The starting design is a 116-residue nanobody that sits on a mostly helical face of its target, a bacterial YgjP-like metallopeptidase domain-containing protein.

Target: MSEVNSKNRFKQRVHEWAEKLDVQVVWLGVRPMKNKWASCSTEGHLNFNTELLDMDEPVWDYVIVHELLHFSVPNHGKLWKSLMRAHLGEYEACEKELRQKVQNKI

Starting nanobody: QLQLVESGGGLVQAGGSLRLSCTASGSSRHMGWFRQGPGKEREFVAYITVRTGSTYYADSVKGRFTISRDNAKNTLYLQMNSLKSEDTAVYYCAASRGPLFTALVWGKGTRVTVSS

The two are predicted to dock like this:
């Protein structure tokens, strides 16, 4: 019940961002994933790690925007960083936290 | 075919203001401004999502520049206030019909020079 509610809230947040950015989401899944938080295809298929459901909304927003921008900017260069800050403000703390959690799991 | 024509560039003193316009000949989903300063790579300035009106800005211009769009005229604007010498650049209008920044159509640019 509460996990189903958290999963629905997360999916709703994904659609809220997709609406704001006018990005089409063809498929949206939340499932266990190994060594990554999310993935996306060029056809609009998104998957997110169930472990995100226990995290705060700023972390959700970071991962969601990160994946939605992959439709547009495939690398993490200067343009990517500028767009991340334009959408989220200071995002680097969230990025660092998530990177450490992946490394600690390995 | 989507075409973009910029106007409004010129010479302005530091601290001054200038408004750029970009008229589009067709529809698009995202419109924005980029700029290229002397000896620099082209960089993102601001964009607007046409359908929702959501706006986003590069850190270097937040609070000083305002992007807006007139739907009836199919015209994008960039109001630039508190201009600095580092804002000197050729400003390009860009638009896409697909996902953000994919298959961008570019204008020819308009030059902005900020004198100190």
């Amino acid at each position: 019940m509460s996990e189903v509610n958290s999963k629905n809230r997360f999916k709703q947040r994904v659609h809220e961002w997709a609406e704001k950015l006018d990005v089409q989401v063809v498929w949206l899944g939340v499932r266990p994933m190994k060594n990554k938080w999310a993935s996306c295809s060029t056809e609009g298929h998104l998957n997110f790690n169930t472990e995100l459901l226990d995290m705060d909304e700023p972390v959700w927003d970071y991962v969601i925007v990160h994946e939605l921008l992959h439709f547009s900017v495939p690398n993490h260069g200067k343009l990517w960083k500028s767009l991340m800050r334009a959408h989220l403000g200071e995002y680097e703390a969230c990025e660092k936290e998530l990177r450490q959690k992946v490394q600690n799991k390995i | 075919q989507l075409q973009l024509v910029e106007s409004g560039g010129g010479l302005v003193q530091a601290g001054g203001s200038l408004r750029l316009s970009c008229t589009a000949s067709g529809s698009s989903r995202h419109m924005g401004w980029f700029r290229q300063g002397p000896g620099k790579e082209r960089e993102f300035v601001a964009y607007i999502t046409v359908r929702t009106g959501s706006t986003y800005y590069a850190d270097s211009v937040k609070g000083r520049f305002t992007i807006s769009r007139d739907n009836a005229k199919n015209t994008l604007y960039l109001q630039m206030n508190s201009l600095k010498s580092e804002d000197t650049a050729v400003y390009y209008c860009a638009a896409s019909r697909g996902p953000l920044f994919t298959a961008l159509v570019w204008g020819k640019g308009t030059r902005v020079t900020v004198s100190s």

Binder residues R29, H30, T49, R51 and T52 make polar contacts along target E19 to D22, where a helix gives way to a loop. Binder F44, Y47, Y56 and F101 cover the patch around target L83 and H87, while binder P99, L100 and T102 meet target F71 and S72. All structures and outcomes here are model predictions, not experimental results. Each round makes substitutions in the reference, the best binder so far.

Q: Is L to I at position 100 deleterious to predicted binding?

A: No, it is about neutral, and the reference stays. The hydrogen bond to target S72 comes from the binder's backbone and survives. Isoleucine adds packing against target L69, to no evident benefit.

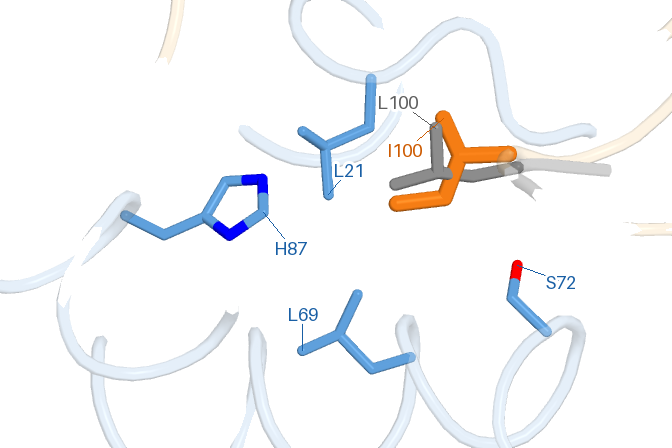
L to I at position 100, with the old side chain gray, the new one orange, and target L21, L69, S72 and H87 blue. These views use one predicted model apiece and draw its polar contacts as dashes; the text follows the consensus of the predictions, so the two can differ.

Q: Does Y to F at position 47 reduce predicted affinity?

A: Yes, greatly. Tyrosine lies against target L83 and H87 and hydrogen-bonds to the latter. With phenylalanine, the binder cannot be placed reliably. Only a hydroxyl is removed, which suggests that its hydrogen bond is an anchor.

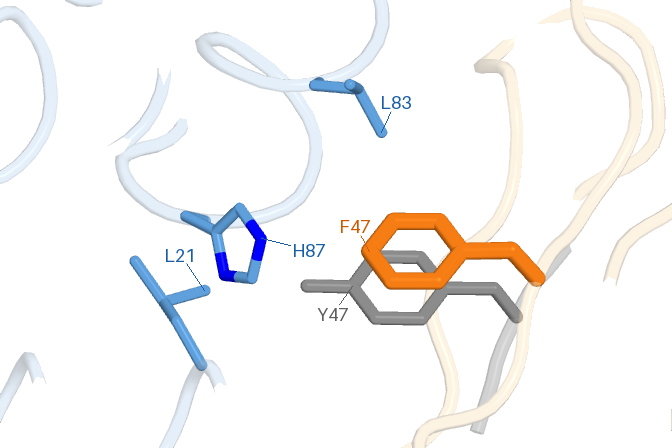
Y to F at position 47, beside target L21, L83 and H87.

Q: How should we classify T to F at position 49, R to Q at 51 and F to Y at 101 together?

A: As strongly affinity-reducing, by prediction. The original residues engage target K20 and D22, E19 and D22, and L83, respectively; the variant finds no convincing fit. Losing arginine's salt bridges may contribute, but the three effects are not separated.

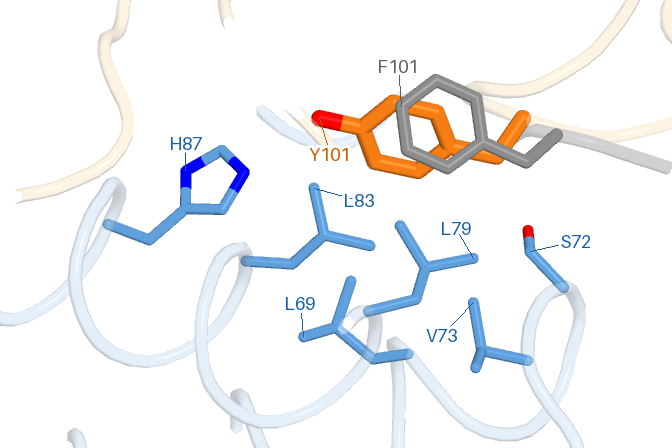
F to Y at position 101, near target V73, L79 and L83.

Q: Does T to W at position 52 improve modelled binding, or is it a liability?

A: It is a liability. A hydrogen bond to the target K20 backbone gives way to packing on target E19. The bulky ring seems to disturb its neighbours: binder T49 loses its hydrogen bond, and binder R51 its salt bridges.

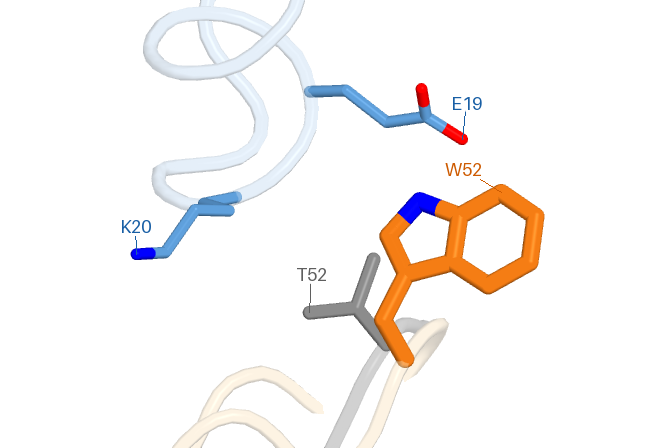
T to W at position 52, beside target E19 and K20.

Q: With R to Q at position 97, P to N at 99 and A to G at 103, does the binder hold on any differently?

A: Yes, it is predicted to hold on better, and this becomes the reference. Asparagine keeps proline's contact with target F71, adds target V23 and hydrogen-bonds to the target Q24 backbone. Positions 97 and 103 make no lasting contact before or after. Elsewhere, binder S54 gains a hydrogen bond to the target K20 backbone, and binder T102 leaves target S72. No single substitution can take the credit.

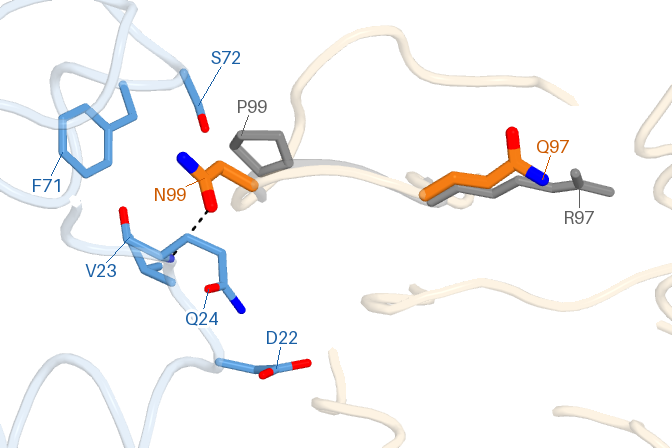
P to N at position 99 and R to Q at 97, with target V23, Q24 and F71.

Q: Is combining Y to F at position 47, T to N at 52 and F to Y at 101 deleterious?

A: Yes, severely so in the prediction, and the binder shifts on its target. Position 47 leaves target L83 and H87 for F71, position 52 moves its hydrogen bond from target K20 to E19, and position 101 leaves target L83 for a site around V23 and G44. Binder D59 also loses its salt bridge to target R85.

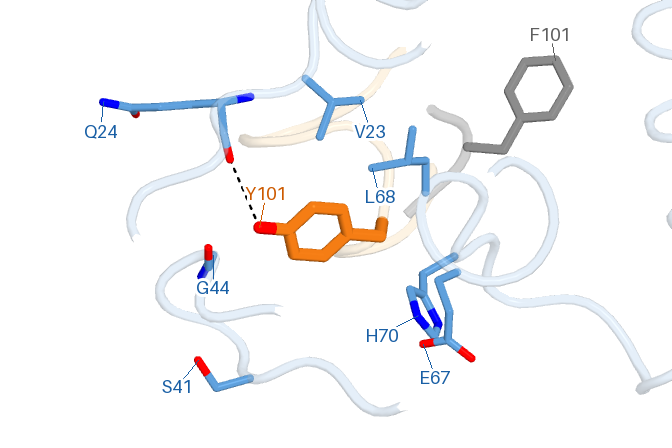
F to Y at position 101, with the old binder laid onto the new pose, near target V23, Q24, G44 and H70.

Q: Does T to V at position 49 reduce computed affinity?

A: No, it raises it, and valine is carried forward. Threonine in the reference simply rests against target L21; valine touches both that leucine and target D22. A methyl replaces a hydroxyl with little change in size, which plausibly suits the nonpolar neighbour.

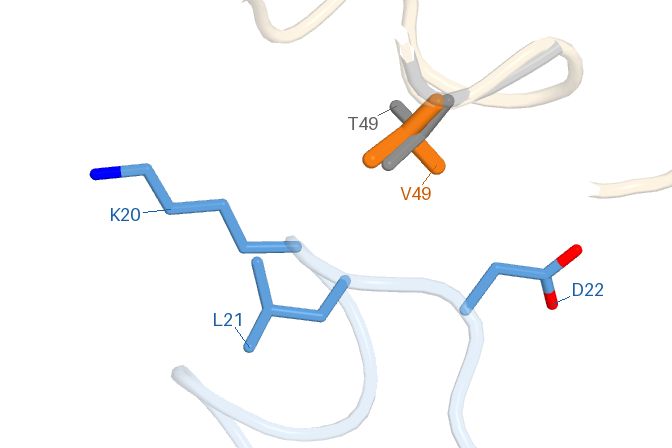
T to V at position 49, beside target K20, L21 and D22.

Q: Is H to Y at position 30 expected to be affinity-enhancing, affinity-reducing or neutral?

A: Affinity-enhancing, so it joins the reference. Histidine hydrogen-bonds to the backbone of target L21. Tyrosine keeps that bond, adds one to the target D22 backbone and packs against that residue. Its longer reach may suit this exposed stretch of backbone.

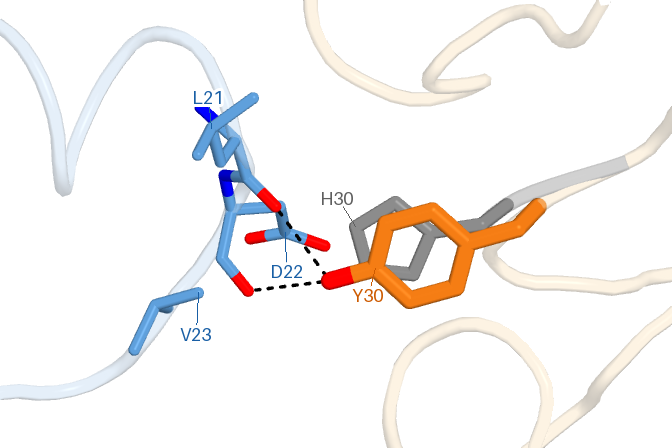
H to Y at position 30, beside target L21, D22 and V23.

Q: Is Y to R at position 47 an improvement or a liability?

A: A large predicted liability, leaving no dependable bound arrangement. Arginine can donate hydrogen bonds, but its flexible, charged chain probably cannot replace the ring against target L83 and H87.

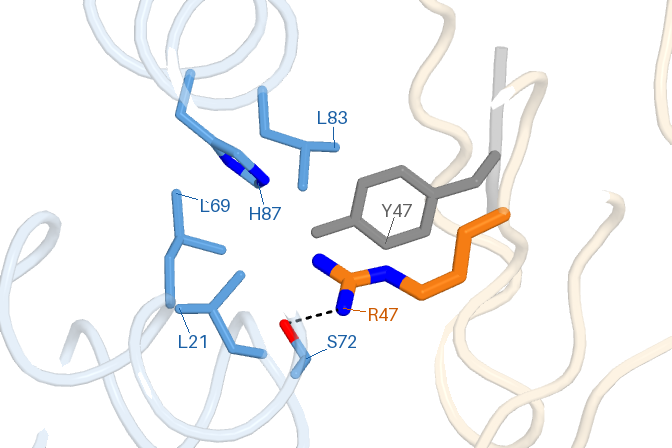
Y to R at position 47, near target L21, L83 and H87.

Q: If we swap in Y to H at position 30, Y to H at 47 and Y to W at 56, does the hold change?

A: Yes, the modelled hold is much weaker. Histidine 30 matches tyrosine's contacts here, so those alone may not explain the earlier gain. Tryptophan keeps target L21, A86 and H87 and adds K20. Histidine 47 only grazes target H87, making it the likeliest culprit, though binder T52, S54 and L100 also lose hydrogen bonds.

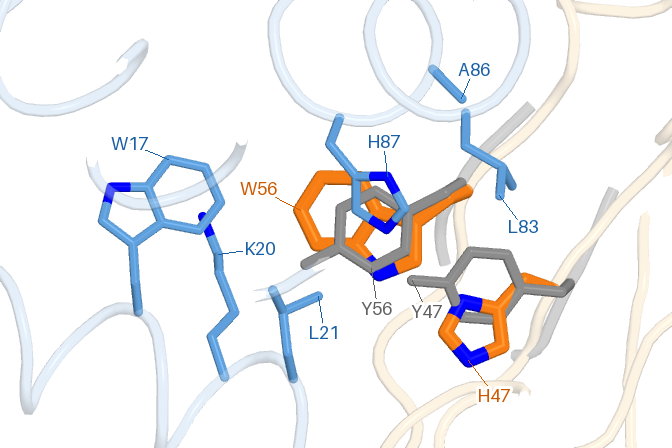
Y to W at position 56 and Y to H at 47, with target K20, L21, A86 and H87.

Q: Are V to E at position 49, Y to D at 56 and N to R at 99 jointly deleterious?

A: Yes, predicted binding falls steeply, and no credible complex emerges. Valine and tyrosine both cover target L21, so acids there would plausibly bury charge beside an already acidic stretch. The replaced asparagine by now only brushes target S72, and arginine's share is unknown.

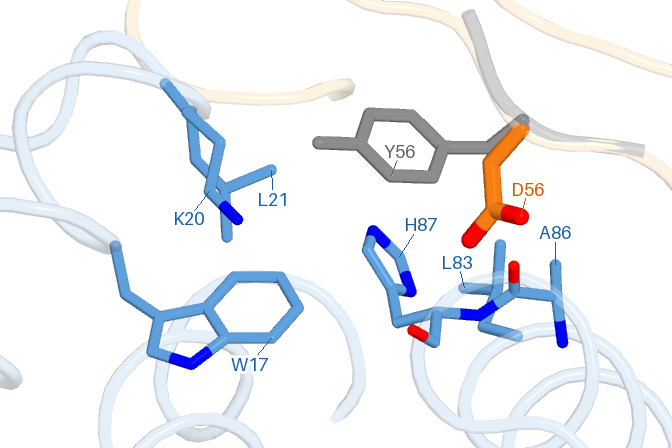
Y to D at position 56, laid onto the earlier pose, near target L21, A86 and H87.

Q: Do Y to F at position 30, S to L at 54 and F to I at 101 reduce expected affinity?

A: Yes, sharply. Phenylalanine 30 loses touch with target L21 and D22, and leucine leans on target K20 without serine's hydrogen bond. Isoleucine keeps target L79 but trades L83 for V73 and a backbone bond to S72. The missing hydroxyls and the missing ring could all matter.

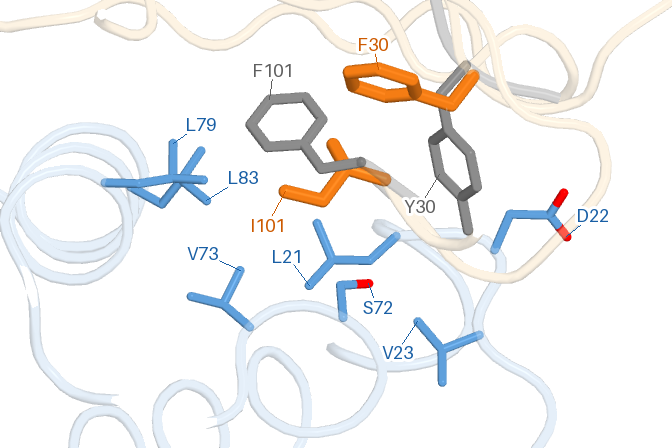
F to I at position 101 and Y to F at 30, with target L21, D22, V73 and L79.

Q: How does F to Y at position 101 classify on its own?

A: As strongly affinity-reducing in the model. The ring stays on target L83 but exchanges L79 for V73, and binder Y30 stops packing against target D22. A hydroxyl is probably unwelcome among these nonpolar side chains.

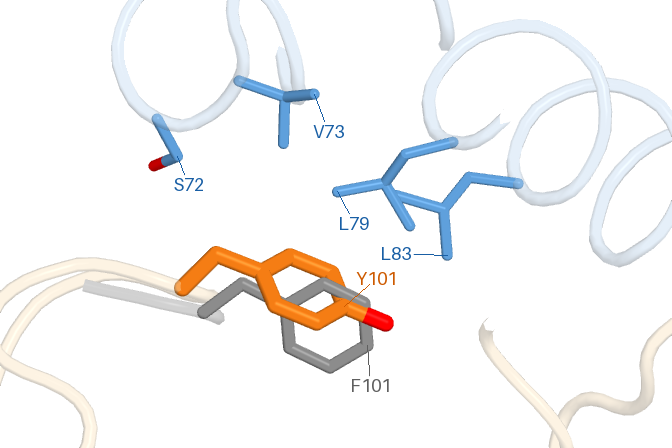
F to Y at position 101, among target S72, V73, L79 and L83.

Q: Do T to R at position 52, L to T at 100 and F to Y at 101 help or hinder predicted binding?

A: They hinder it badly. The reference residues engage target K20, S72, L79 and L83, whereas the variant's placement is uncertain. Tyrosine 101 is costly alone, so we learn little about the other two.

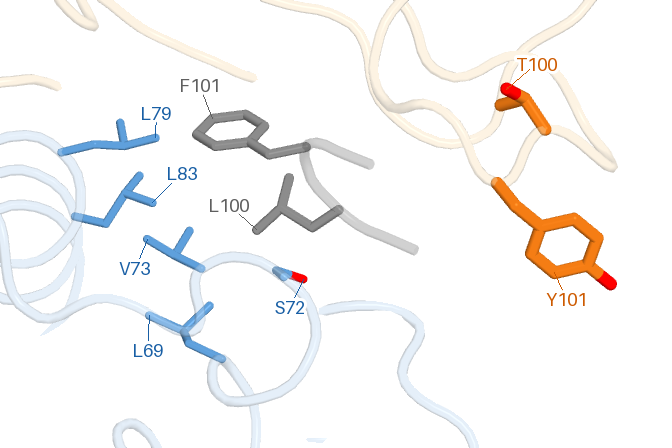
F to Y at position 101 and L to T at 100, laid onto the earlier pose, near target S72, L79 and L83.

Q: With N to H at position 99, does the binder hold on any differently?

A: Not really; the prediction is much the same, and asparagine stays. Histidine replaces a glancing contact with target S72 by packing on target F71, and binder T102 settles against target S72. Extra contacts need not bring a gain.

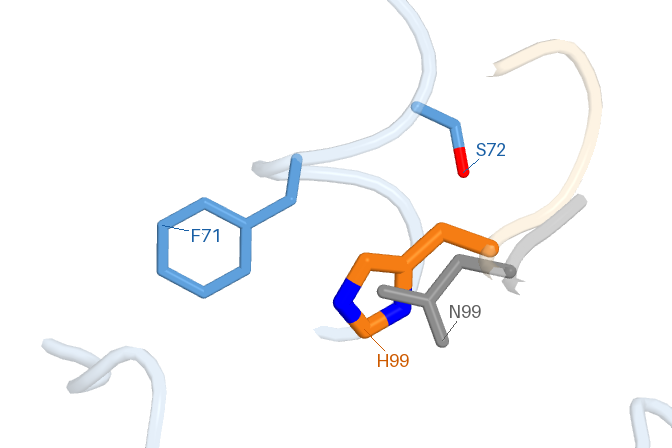
N to H at position 99, beside target F71 and S72.

Q: Is the set R to Y at position 29, Y to Q at 56 and F to M at 101 deleterious?

A: Yes, heavily so by prediction, with no trustworthy docking. It removes the charge that pairs with target D22 and the rings that cover target L21, L79, L83, A86 and H87. Any of these losses could contribute.

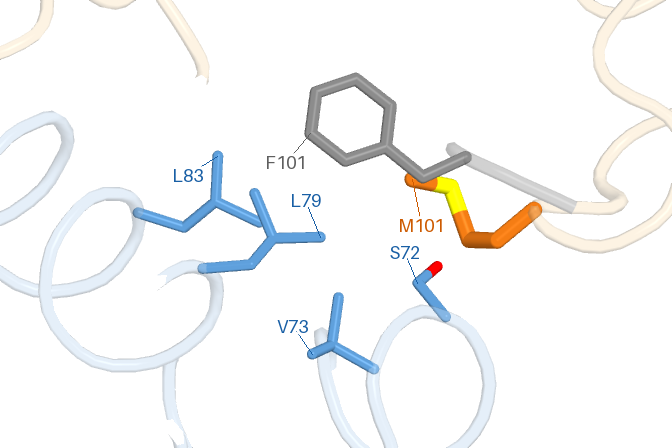
F to M at position 101, laid onto the earlier pose, near target V73, L79 and L83.

Q: Do V to I at position 49, N to P at 99 and T to S at 102 reduce computed affinity?

A: Yes, by a wide margin. Isoleucine still meets target L21, while proline and serine pack against target F71 and S72, where contact was marginal. These local changes do not explain the drop, although hydrogen bonds lost by binder S54 and L100 might.

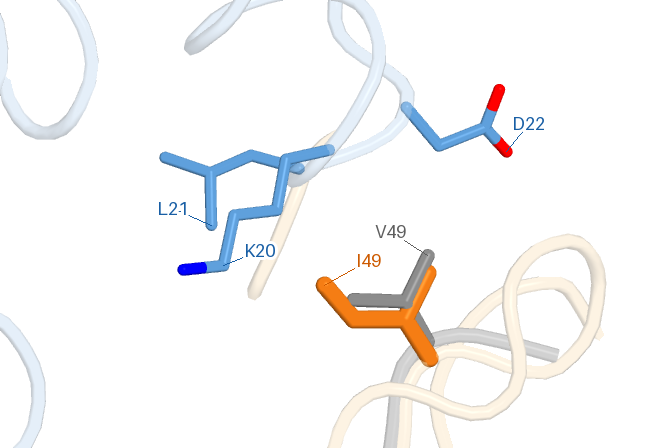
V to I at position 49, beside target K20, L21 and D22.

The best design carries H to Y at position 30, T to V at 49, R to Q at 97, P to N at 99 and A to G at 103. It is predicted to bind far better than the start, with a confidently modelled interface.

Final nanobody: QLQLVESGGGLVQAGGSLRLSCTASGSSRYMGWFRQGPGKEREFVAYIVVRTGSTYYADSVKGRFTISRDNAKNTLYLQMNSLKSEDTAVYYCAASQGNLFTGLVWGKGTRVTVSS

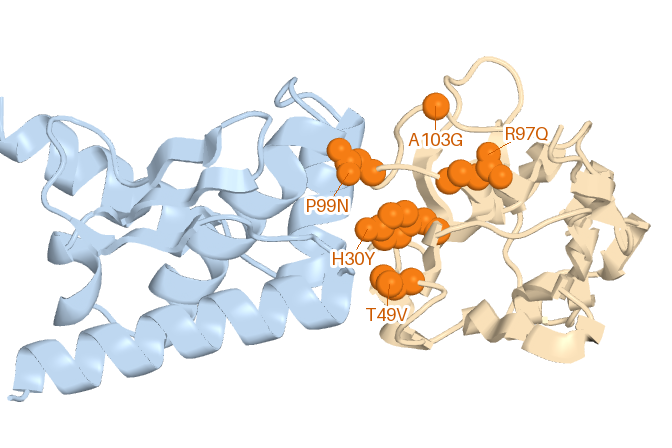
The final complex, with the target pale blue, the binder pale orange and the side chains that differ from the start as orange spheres.

What does this target want? Over target L79, L83, A86 and H87, the predictions favor the binder's aromatic F44, Y47, Y56 and F101. The clearest preferences are tyrosine at 47, with its hydroxyl, and phenylalanine at 101, without one.

Along target E19 to D22, they favor tyrosine at binder position 30, compact nonpolar valine at 49, and small hydrogen-bonding side chains at 52 and probably 54. Binder R29, R51 and D59 supply salt bridges, though none is tested alone. Position 100 bonds through its backbone and accepts leucine or isoleucine, while 99 accepts asparagine or histidine. The predictions argue against replacing the rings at 47 and 101, against bulk at 52 and, less certainly, against acids at 49 and 56.